Reshaping an antibody against a bacterial DUF5655 protein

A phenylalanine at the end of a helix stood out in the site on this target, a bacterial DUF5655 domain-containing protein. Around it lay small side chains, exposed backbone and several positive charges. The binder was an antibody Fv, the paired heavy and light variable domains. Every structure here was computed, and every gain, loss or tie was a computational estimate rather than a measurement.

Target sequence: MVETQITIDSHFQGKGENVKVIYDRLLSSLRAFGHVHEAPKKGSIHLDHKSGFAGVYLRKNHILLHFRTEYAIDSSRIQKQQQLSARRFKHTVRLDGTSQIDSELLSWLKNAYLLAS

Starting antibody: VH: QVQLQESGPGLVKPSETLSLTCTVSGGSINSNYYFWGWIRQPPGKGLEWIGSILGEDLTLYNPSLKSRVTISVDTSKNQFSLKMNSMTAADTAVYYCARHGYLYSKSRSNYSYNVFDYWGQGTLVTVSS VL: QSALTQPPSVSGAPGQRVAISCTGSSALIDEGNPVHWYQQLPRTAPKLLIYGASDRASGVPDRFSGSQSGTSASLVITGLQPEDEADYFCQSNDIIRMARVFGTGTKVTVL

This is the structural model for those sequences.
Amino acid sequence: MVETQITIDSHFQGKGENVKVIYDRLLSSLRAFGHVHEAPKKGSIHLDHKSGFAGVYLRKNHILLHFRTEYAIDSSRIQKQQQLSARRFKHTVRLDGTSQIDSELLSWLKNAYLLAS
Amino acid sequence: QVQLQESGPGLVKPSETLSLTCTVSGGSINSNYYFWGWIRQPPGKGLEWIGSILGEDLTLYNPSLKSRVTISVDTSKNQFSLKMNSMTAADTAVYYCARHGYLYSKSRSNYSYNVFDYWGQGTLVTVSS
Amino acid sequence: QSALTQPPSVSGAPGQRVAISCTGSSALIDEGNPVHWYQQLPRTAPKLLIYGASDRASGVPDRFSGSQSGTSASLVITGLQPEDEADYFCQSNDIIRMARVFGTGTKVTVL
Repeated sequence: MVETQITIDSHFQGKGENVKVIYDRLLSSLRAFGHVHEAPKKGSIHLDHKSGFAGVYLRKNHILLHFRTEYAIDSSRIQKQQQLSARRFKHTVRLDGTSQIDSELLSWLKNAYLLAS
Repeated sequence: QVQLQESGPGLVKPSETLSLTCTVSGGSINSNYYFWGWIRQPPGKGLEWIGSILGEDLTLYNPSLKSRVTISVDTSKNQFSLKMNSMTAADTAVYYCARHGYLYSKSRSNYSYNVFDYWGQGTLVTVSS
Repeated sequence: QSALTQPPSVSGAPGQRVAISCTGSSALIDEGNPVHWYQQLPRTAPKLLIYGASDRASGVPDRFSGSQSGTSASLVITGLQPEDEADYFCQSNDIIRMARVFGTGTKVTVL
């Protein structure tokens, strides 16, 4: 049995070519905030500033992006929302292409990034 | 290799809209990795970032200017543009376009981000009645 | 208030050492948010000089060096030459405002 090393690259095995393009654009966009560390886990890639601010789940032809904010987001772009406490909300956004990585998404992720201190 | 060149009017009347274009050669503006930005410098003063765009969809703006600034891309011409409404004498400045993104840091064995590595020559815009 | 503060001017004779400070809040300068430096010769566009706090851009002489500690960064020019007479700007990233921020600028005068 070959022991599997969990790397960023290993997460893209079996995924469509567009998934890497979306991921690269997402990462470049988030680095407009500052440092972003990629922490590959068994089922996801965590994005860390000083602590985790987002979770990236690669699917065959899209990305599911998880993040937390201090407020509920009222948008059809939110596929799933869970209130964790009075001022913490976990959100899921589906990314099918690079055009969805826009200033609105970044404004939401900015709150998540700042919370991870 | 990458070269940027600003074009547009050098004189704008008060209250009117400034429209500038930056033409990029030696690279594509429709990349996954680089922001394309506008910076201005009033005569004898410092540099002020106006805003930047990544691809066609992600814009970042200086919050003090955001209400009157629009940055857009024309990928067919490999150009990006600045529109700034309601110009006043305080907006008289040299306007630069520039690329920013990332460069490899040998000292850190990793990339450094948000670096303005290529600049246009600048174009003076005077706001005068 | 989001500002990168530099001394307005520094001067030195040819061959001497000058240092330019750049200070800001921890939101503007820390290990994950290093400062970049630009040289602007008279009547020209700025040019990248130092990035990532300490790496020299291509073609920059090794008499230019940068460092960063805490919320402060420094550009040092050793062996000062007449052609180093220019304005120097630091730059970083303001995460709170999602903005690129330039320092107030320092004029280096060669005596």

Numbering runs sequentially along each chain. H: and L: mark the antibody's heavy and light chains, and residues without a prefix belong to the target.

In the starting model, the heavy chain lay along the helix bearing R25, S28, S29, R31 and A32. The light chain met that phenylalanine, F33, and a second helix carrying L106, K110, Y113 and L114. At each step a script made one or two substitutions in the best design so far, called the reference.

Step 1. H:N32E and H:L58Y went in together. In CDR-H1, H:N32 had hydrogen-bonded to R25 and the V21 backbone, and through its own backbone to S28. In CDR-H2, H:L58 had rested against S29, D102, S103 and L106. Predicted affinity was far lower, and the pair was dropped. The variant could not be placed reliably on the target, so neither substitution could be singled out.

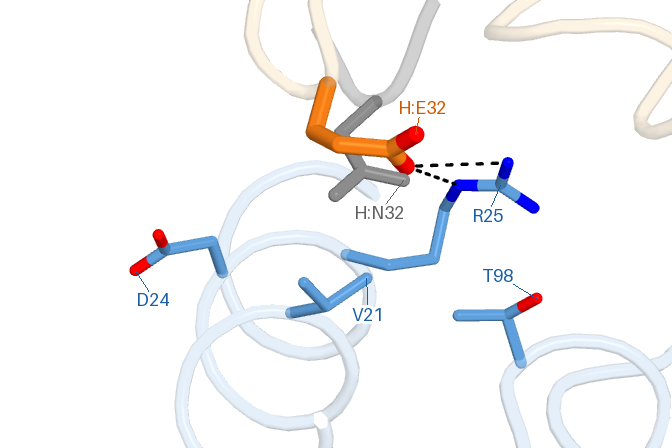
H:N32E near V21, D24, R25 and T98, with the old side chain in gray, the new one in orange and target residues in blue. These views use one predicted model apiece and draw its polar contacts as dashes; the text counts only contacts that most of the models share.

Step 2. H:L58K was paired with H:Y113I. The leucine had filled the space by S29 and L106, while the CDR-H3 tyrosine had lain against R31 and hydrogen-bonded to it. The result was a large predicted loss, with no trustworthy binding geometry. A charge in the leucine's snug position may have been costly, but so may the removal of the tyrosine.

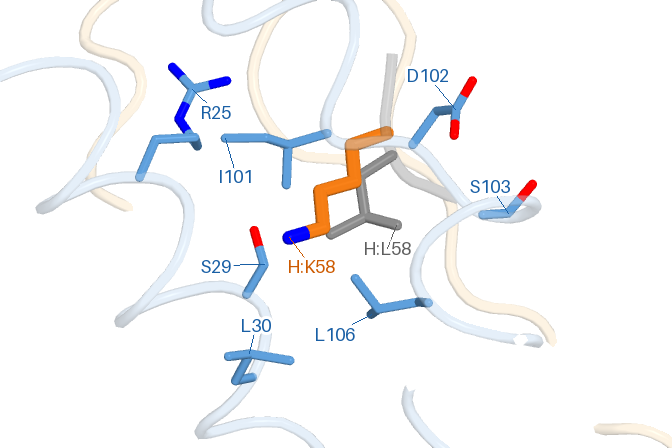
H:L58K among S29, D102, S103 and L106, with the variant overlaid on the earlier design's pose.

Step 3. H:Y113F, made alone, removed just the hydroxyl from the ring that contacted R31. Predicted affinity fell, and the starting design remained the reference. Phenylalanine still leaned on R31 but could not hydrogen-bond to it, and a new backbone bond from H:L54 to R25 did not compensate. With an aromatic ring in this spot, the hydroxyl apparently helped.

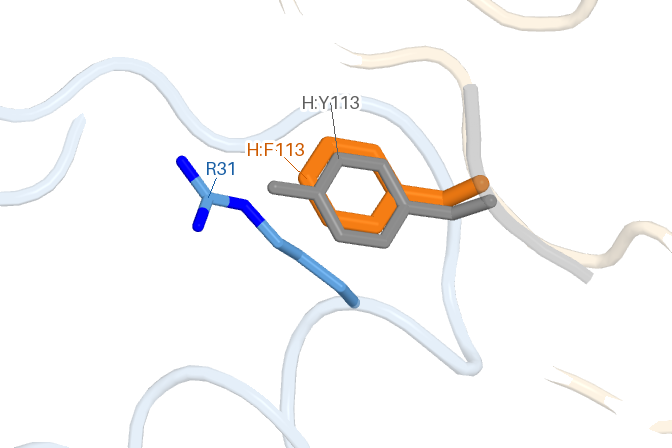
H:Y113F beside R31.

Step 4. H:G55R in CDR-H2 came with L:D30R in CDR-L1. The glycine had only grazed R25, and the aspartate had formed a salt bridge with K50. Predicted affinity dropped steeply, so neither was kept. No dependable model of the complex emerged. Both arginines were introduced near positive target residues, making repulsion a plausible cause.

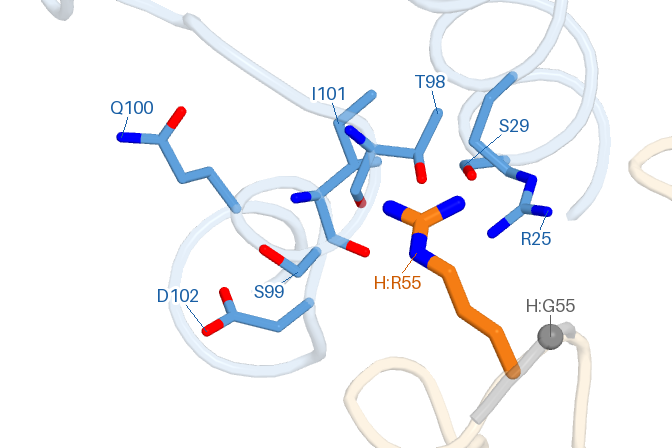
H:G55R near R25, S29, T98 and D102, with the variant superimposed on the earlier design's pose.

Step 5. H:Y33I was combined with L:P34Y. The CDR-H1 tyrosine had touched D24 and hydrogen-bonded to it, whereas the CDR-L1 proline had made no lasting target contact. The pair brought a predicted gain and became the reference. H:I33 still touched D24, and its backbone bonded to S28, while L:Y34 had no consistent partner. Elsewhere H:D57 left S99 for a salt bridge with R25, H:L54 lost its packing against R25, H:F35 reached S29, and H:Y102 bonded to R31. The heavy chain may have settled better along the helix, though neither substitution could be credited alone.

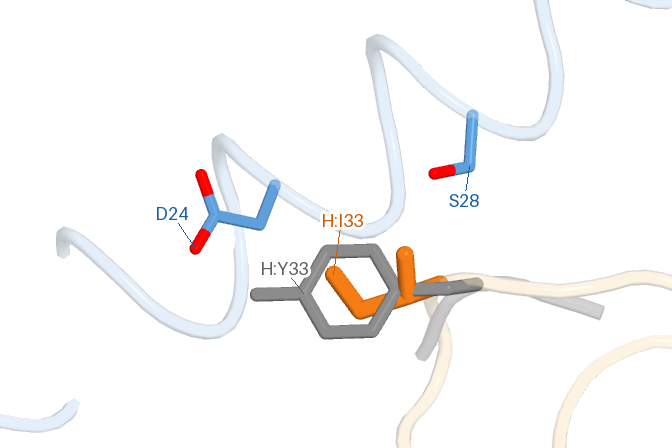
H:Y33I next to D24 and S28.

Step 6. H:I33A trimmed the isoleucine that had contacted D24 and bonded through its backbone to S28. Predicted affinity was essentially unchanged, and isoleucine stayed. Alanine merely brushed S28, and the bond from H:Y102 to R31 disappeared. Neither that bond nor the isoleucine's bulk seemed to contribute much.

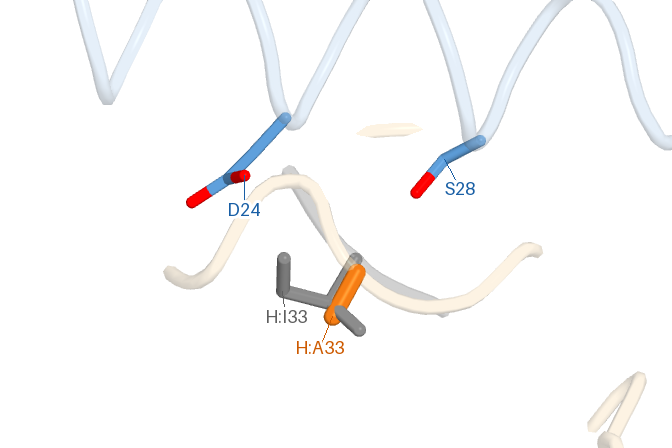
H:I33A with D24 and S28.

Step 7. H:Y102K replaced the CDR-H3 tyrosine that had hydrogen-bonded to R31. Predicted affinity held about level, so the reference stood. Lysine found no regular target partner, which again suggested that this bond was dispensable. An exposed hydrogen bond often adds little, since water can serve in its place.

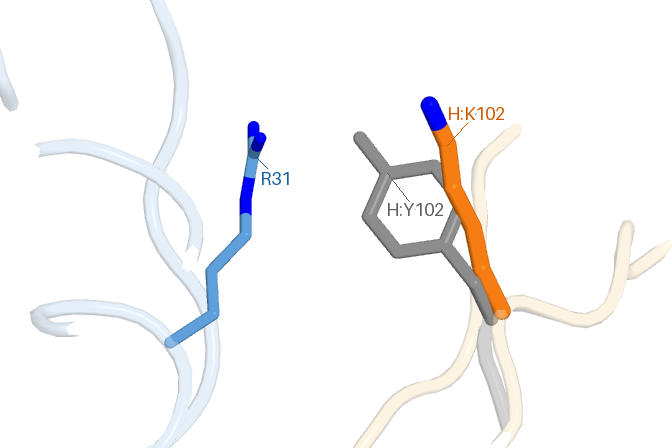
H:Y102K in the vicinity of R31.

Step 8. H:L58R was tried with L:N93M. The leucine had sat against S29, D102 and L106, and the CDR-L3 asparagine had hydrogen-bonded to the backbone of A32 and F33. A large predicted loss ruled the pair out. The model gave no credible placement from which to read contacts. Arginine may have been too long, and methionine lacked the amide for those bonds, but their effects could not be separated.

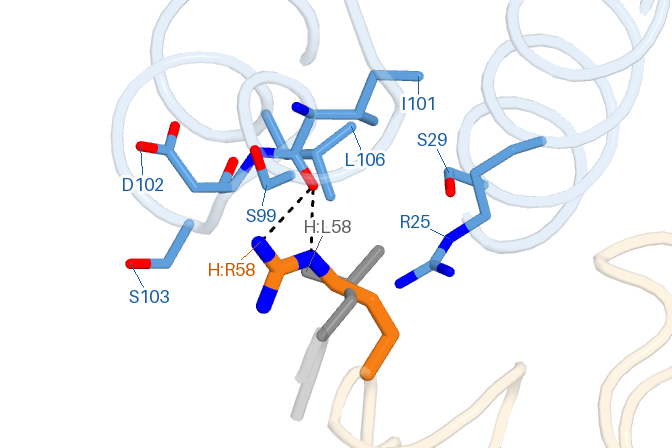
H:L58R surrounded by R25, S29, D102 and L106.

Step 9. H:Y104P changed a CDR-H3 residue that had no persistent contact with the target. Predicted affinity was lower, and tyrosine was retained. Proline made no steady contact either, yet the bonds from H:I33 to S28 and from H:N110 to H35 vanished, as did the contact of H:F35 with S29. H:L54 and H:D57 regained their earlier packing. Proline restricts the backbone, so it may have reshaped the loop and disturbed its neighbors.

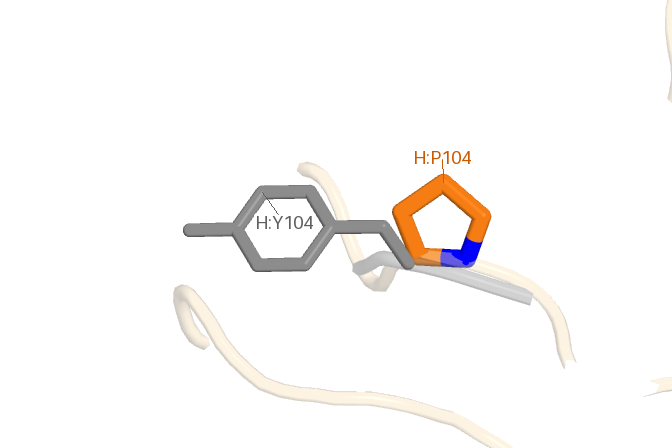
H:Y104P, with no target residue near enough to be drawn.

Step 10. H:L58F, on its own, put a ring where leucine had met S29, D102 and L106. Predicted affinity was much lower, and leucine stayed. Phenylalanine kept S29 and L106 but not D102. Although a couple of contacts formed elsewhere, H:F35 lost S29 and L:I95 lost F33. The ring probably took too much room between the helices, a reading consistent with the losses when tyrosine, lysine and arginine were tried here in pairs.

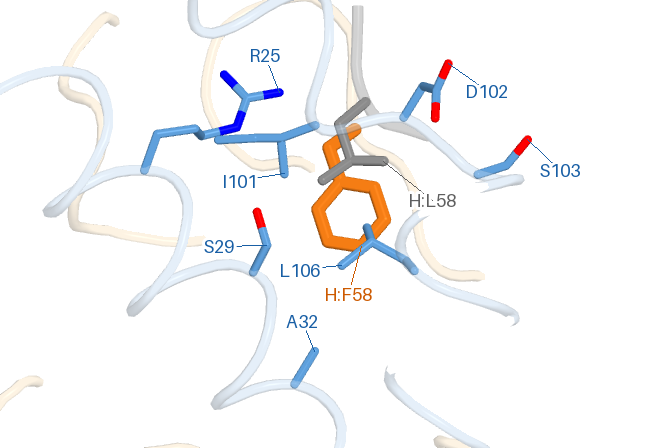
H:L58F close to S29, D102 and L106.

Step 11. L:N93L exchanged the amide that had bonded to the A32 and F33 backbone for a hydrocarbon of similar size. The predicted loss was large, and the substitution was discarded. Leucine touched F33 but made neither bond, and L:I95 came away from F33 and Y113. Backbone carbonyls at the end of a helix lack their usual partners, so covering them with leucine, or with methionine in step 8, probably left them unsatisfied.

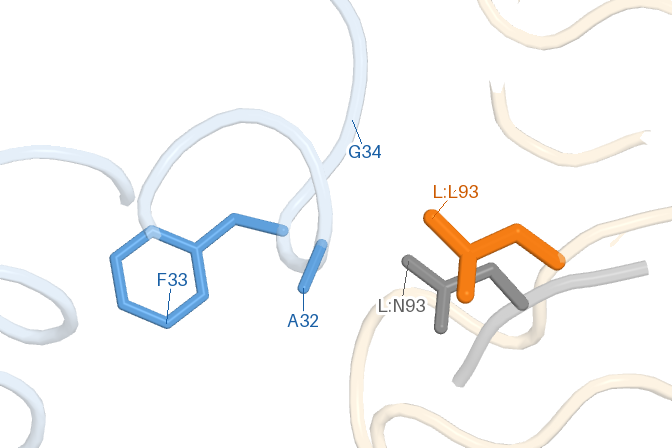
L:N93L by A32, F33 and G34.

Step 12. H:T59L accompanied L:M98Y. The CDR-H2 threonine had scarcely reached S103, while the CDR-L3 methionine had nestled against F33, L106 and K110. Predicted affinity came out far lower, leaving the reference in place. H:L59 made no stable contact. L:Y98 met A32 and F33 but not L106 or K110, and L:I95 again lost F33 and Y113. A rigid ring may have fitted worse than flexible methionine, though the pairing left that unproven.

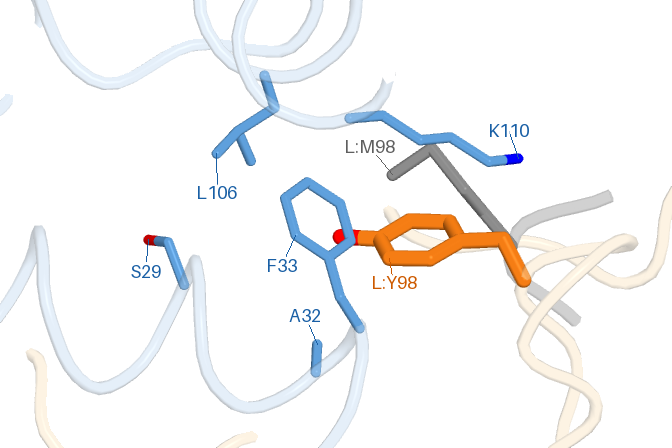
L:M98Y near A32, F33, L106 and K110.

Step 13. H:F35Y and H:D57N were made together. The CDR-H1 phenylalanine had covered S29 and A32, and the CDR-H2 aspartate had held the salt bridge with R25. This pair gave a large predicted loss and was set aside. H:Y35 kept its packing and added a bond to the S29 backbone, but H:N57 lost hold of the target. H:Y113 also switched its hydrogen bonding from R31 to H35 and the V36 backbone. The missing salt bridge was one likely cost, and the added hydroxyl could have been another.

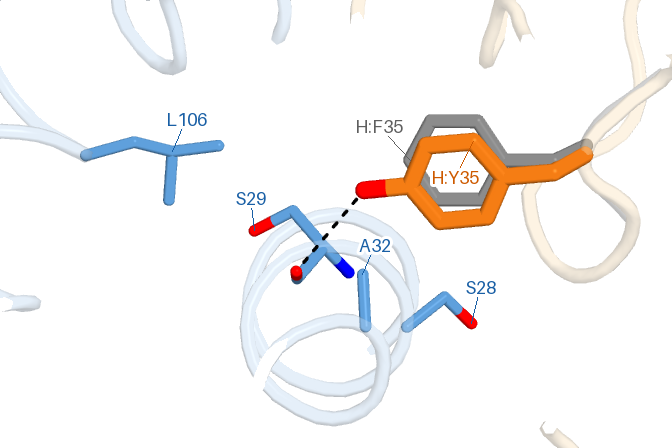
H:F35Y alongside S28, S29, A32 and L106.

Step 14. H:F35W, by itself, enlarged the ring that had covered S29 and A32. Predicted affinity rose, and this became the reference. Tryptophan preserved both contacts and added a hydrogen bond to the S28 backbone, with no other contact changing. The small target side chains presumably left room for the broad indole, whose NH could reach the helix backbone.

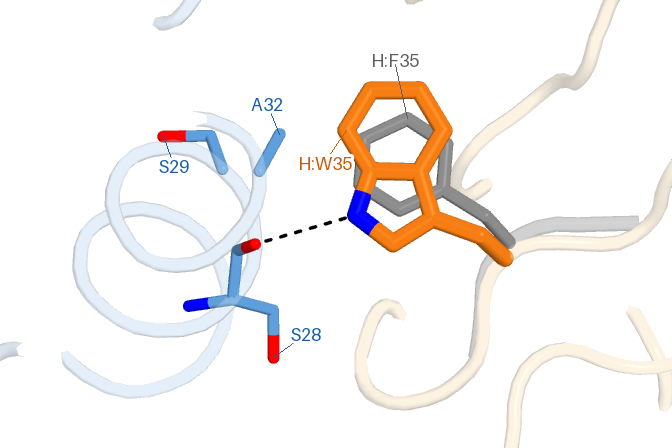
H:F35W against S28, S29 and A32.

Step 15. H:Y113P was joined by L:G32Y. The tyrosine had bonded to R31 and lain against both R31 and H35, while the CDR-L1 glycine had only skimmed H35. Together they produced a predicted gain and were carried forward. H:P113 fitted against R31, G34 and H35, L:Y32 reached H49 and K50, and H:Y111 came to rest on R31. H:Y102 lost its bond to R31, and L:M98 left L106. The hydroxyl that seemed useful in step 3 was thus not essential. New packing may have outweighed its removal, though each substitution's share was unknown.

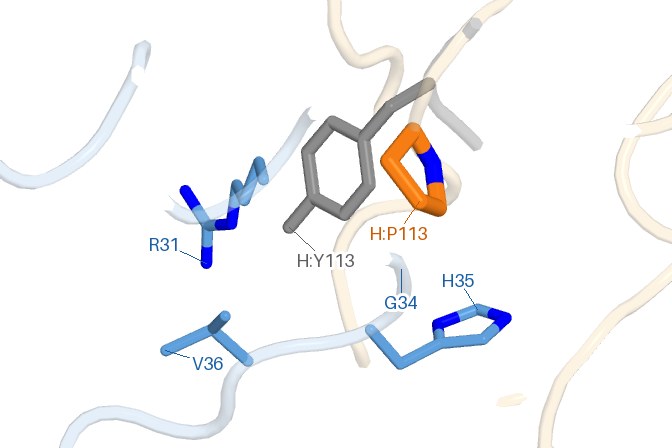
H:Y113P beside R31, G34, H35 and V36.

Step 16. H:W35Y was combined with H:L54T. Tryptophan had covered S29 and A32 and bonded to the S28 backbone. The CDR-H2 leucine had contacted S28 and S29, with its backbone bonded to R25. Predicted affinity fell sharply, and both were rejected. H:Y35 kept only A32, H:T54 hardly reached R25, and the H:D57 salt bridge broke. New bonds from H:N32 and H:E56 did not make up the difference, probably because the two smaller side chains left the helix poorly covered.

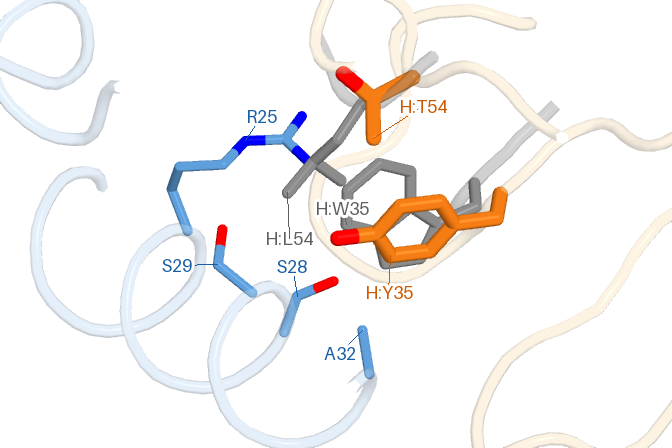
H:W35Y and H:L54T along R25, S28, S29 and A32.

The best design overall came from step 15. It carried H:Y33I, H:F35W, H:Y113P, L:G32Y and L:P34Y, and its predicted affinity was far higher than at the start. In its confidently modelled interface, L:Y34 also lay against H35.

Final antibody: VH: QVQLQESGPGLVKPSETLSLTCTVSGGSINSNIYWWGWIRQPPGKGLEWIGSILGEDLTLYNPSLKSRVTISVDTSKNQFSLKMNSMTAADTAVYYCARHGYLYSKSRSNYSPNVFDYWGQGTLVTVSS VL: QSALTQPPSVSGAPGQRVAISCTGSSALIDEYNYVHWYQQLPRTAPKLLIYGASDRASGVPDRFSGSQSGTSASLVITGLQPEDEADYFCQSNDIIRMARVFGTGTKVTVL

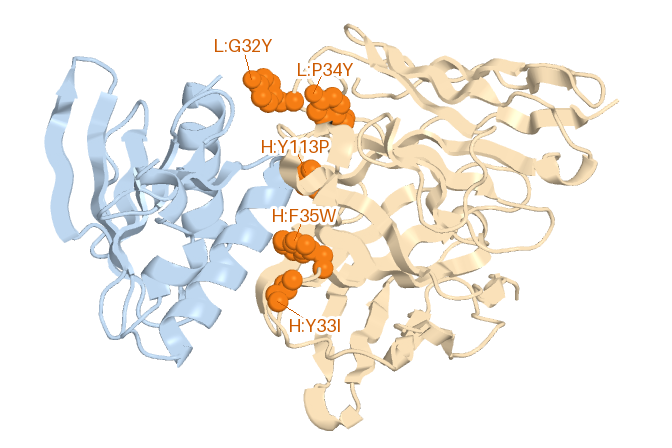
The final complex, with the target in pale blue, the binder in pale orange and the side chains changed from the start as orange spheres.

For this target, the predictions favored close coverage of the helix from R25 to F33, with hydrogen bonds to its backbone. The clearest evidence was for tryptophan at H:35 over S29 and A32, leucine at H:58 beside D102 and L106, and an asparagine amide at L:93 facing the helix end. With support only from paired substitutions, they also favored leucine at H:54, an acid at H:57 opposite R25, flexible methionine at L:98 against F33, and proline at H:113 together with tyrosine at L:32. The side chains at H:33 and H:102 appeared to matter less.

The predictions argued against an aromatic ring at H:58, a nonpolar side chain at L:93 and proline at H:104. Less directly, they discouraged long basic side chains at H:58 and the pair of arginines introduced near R25 and K50.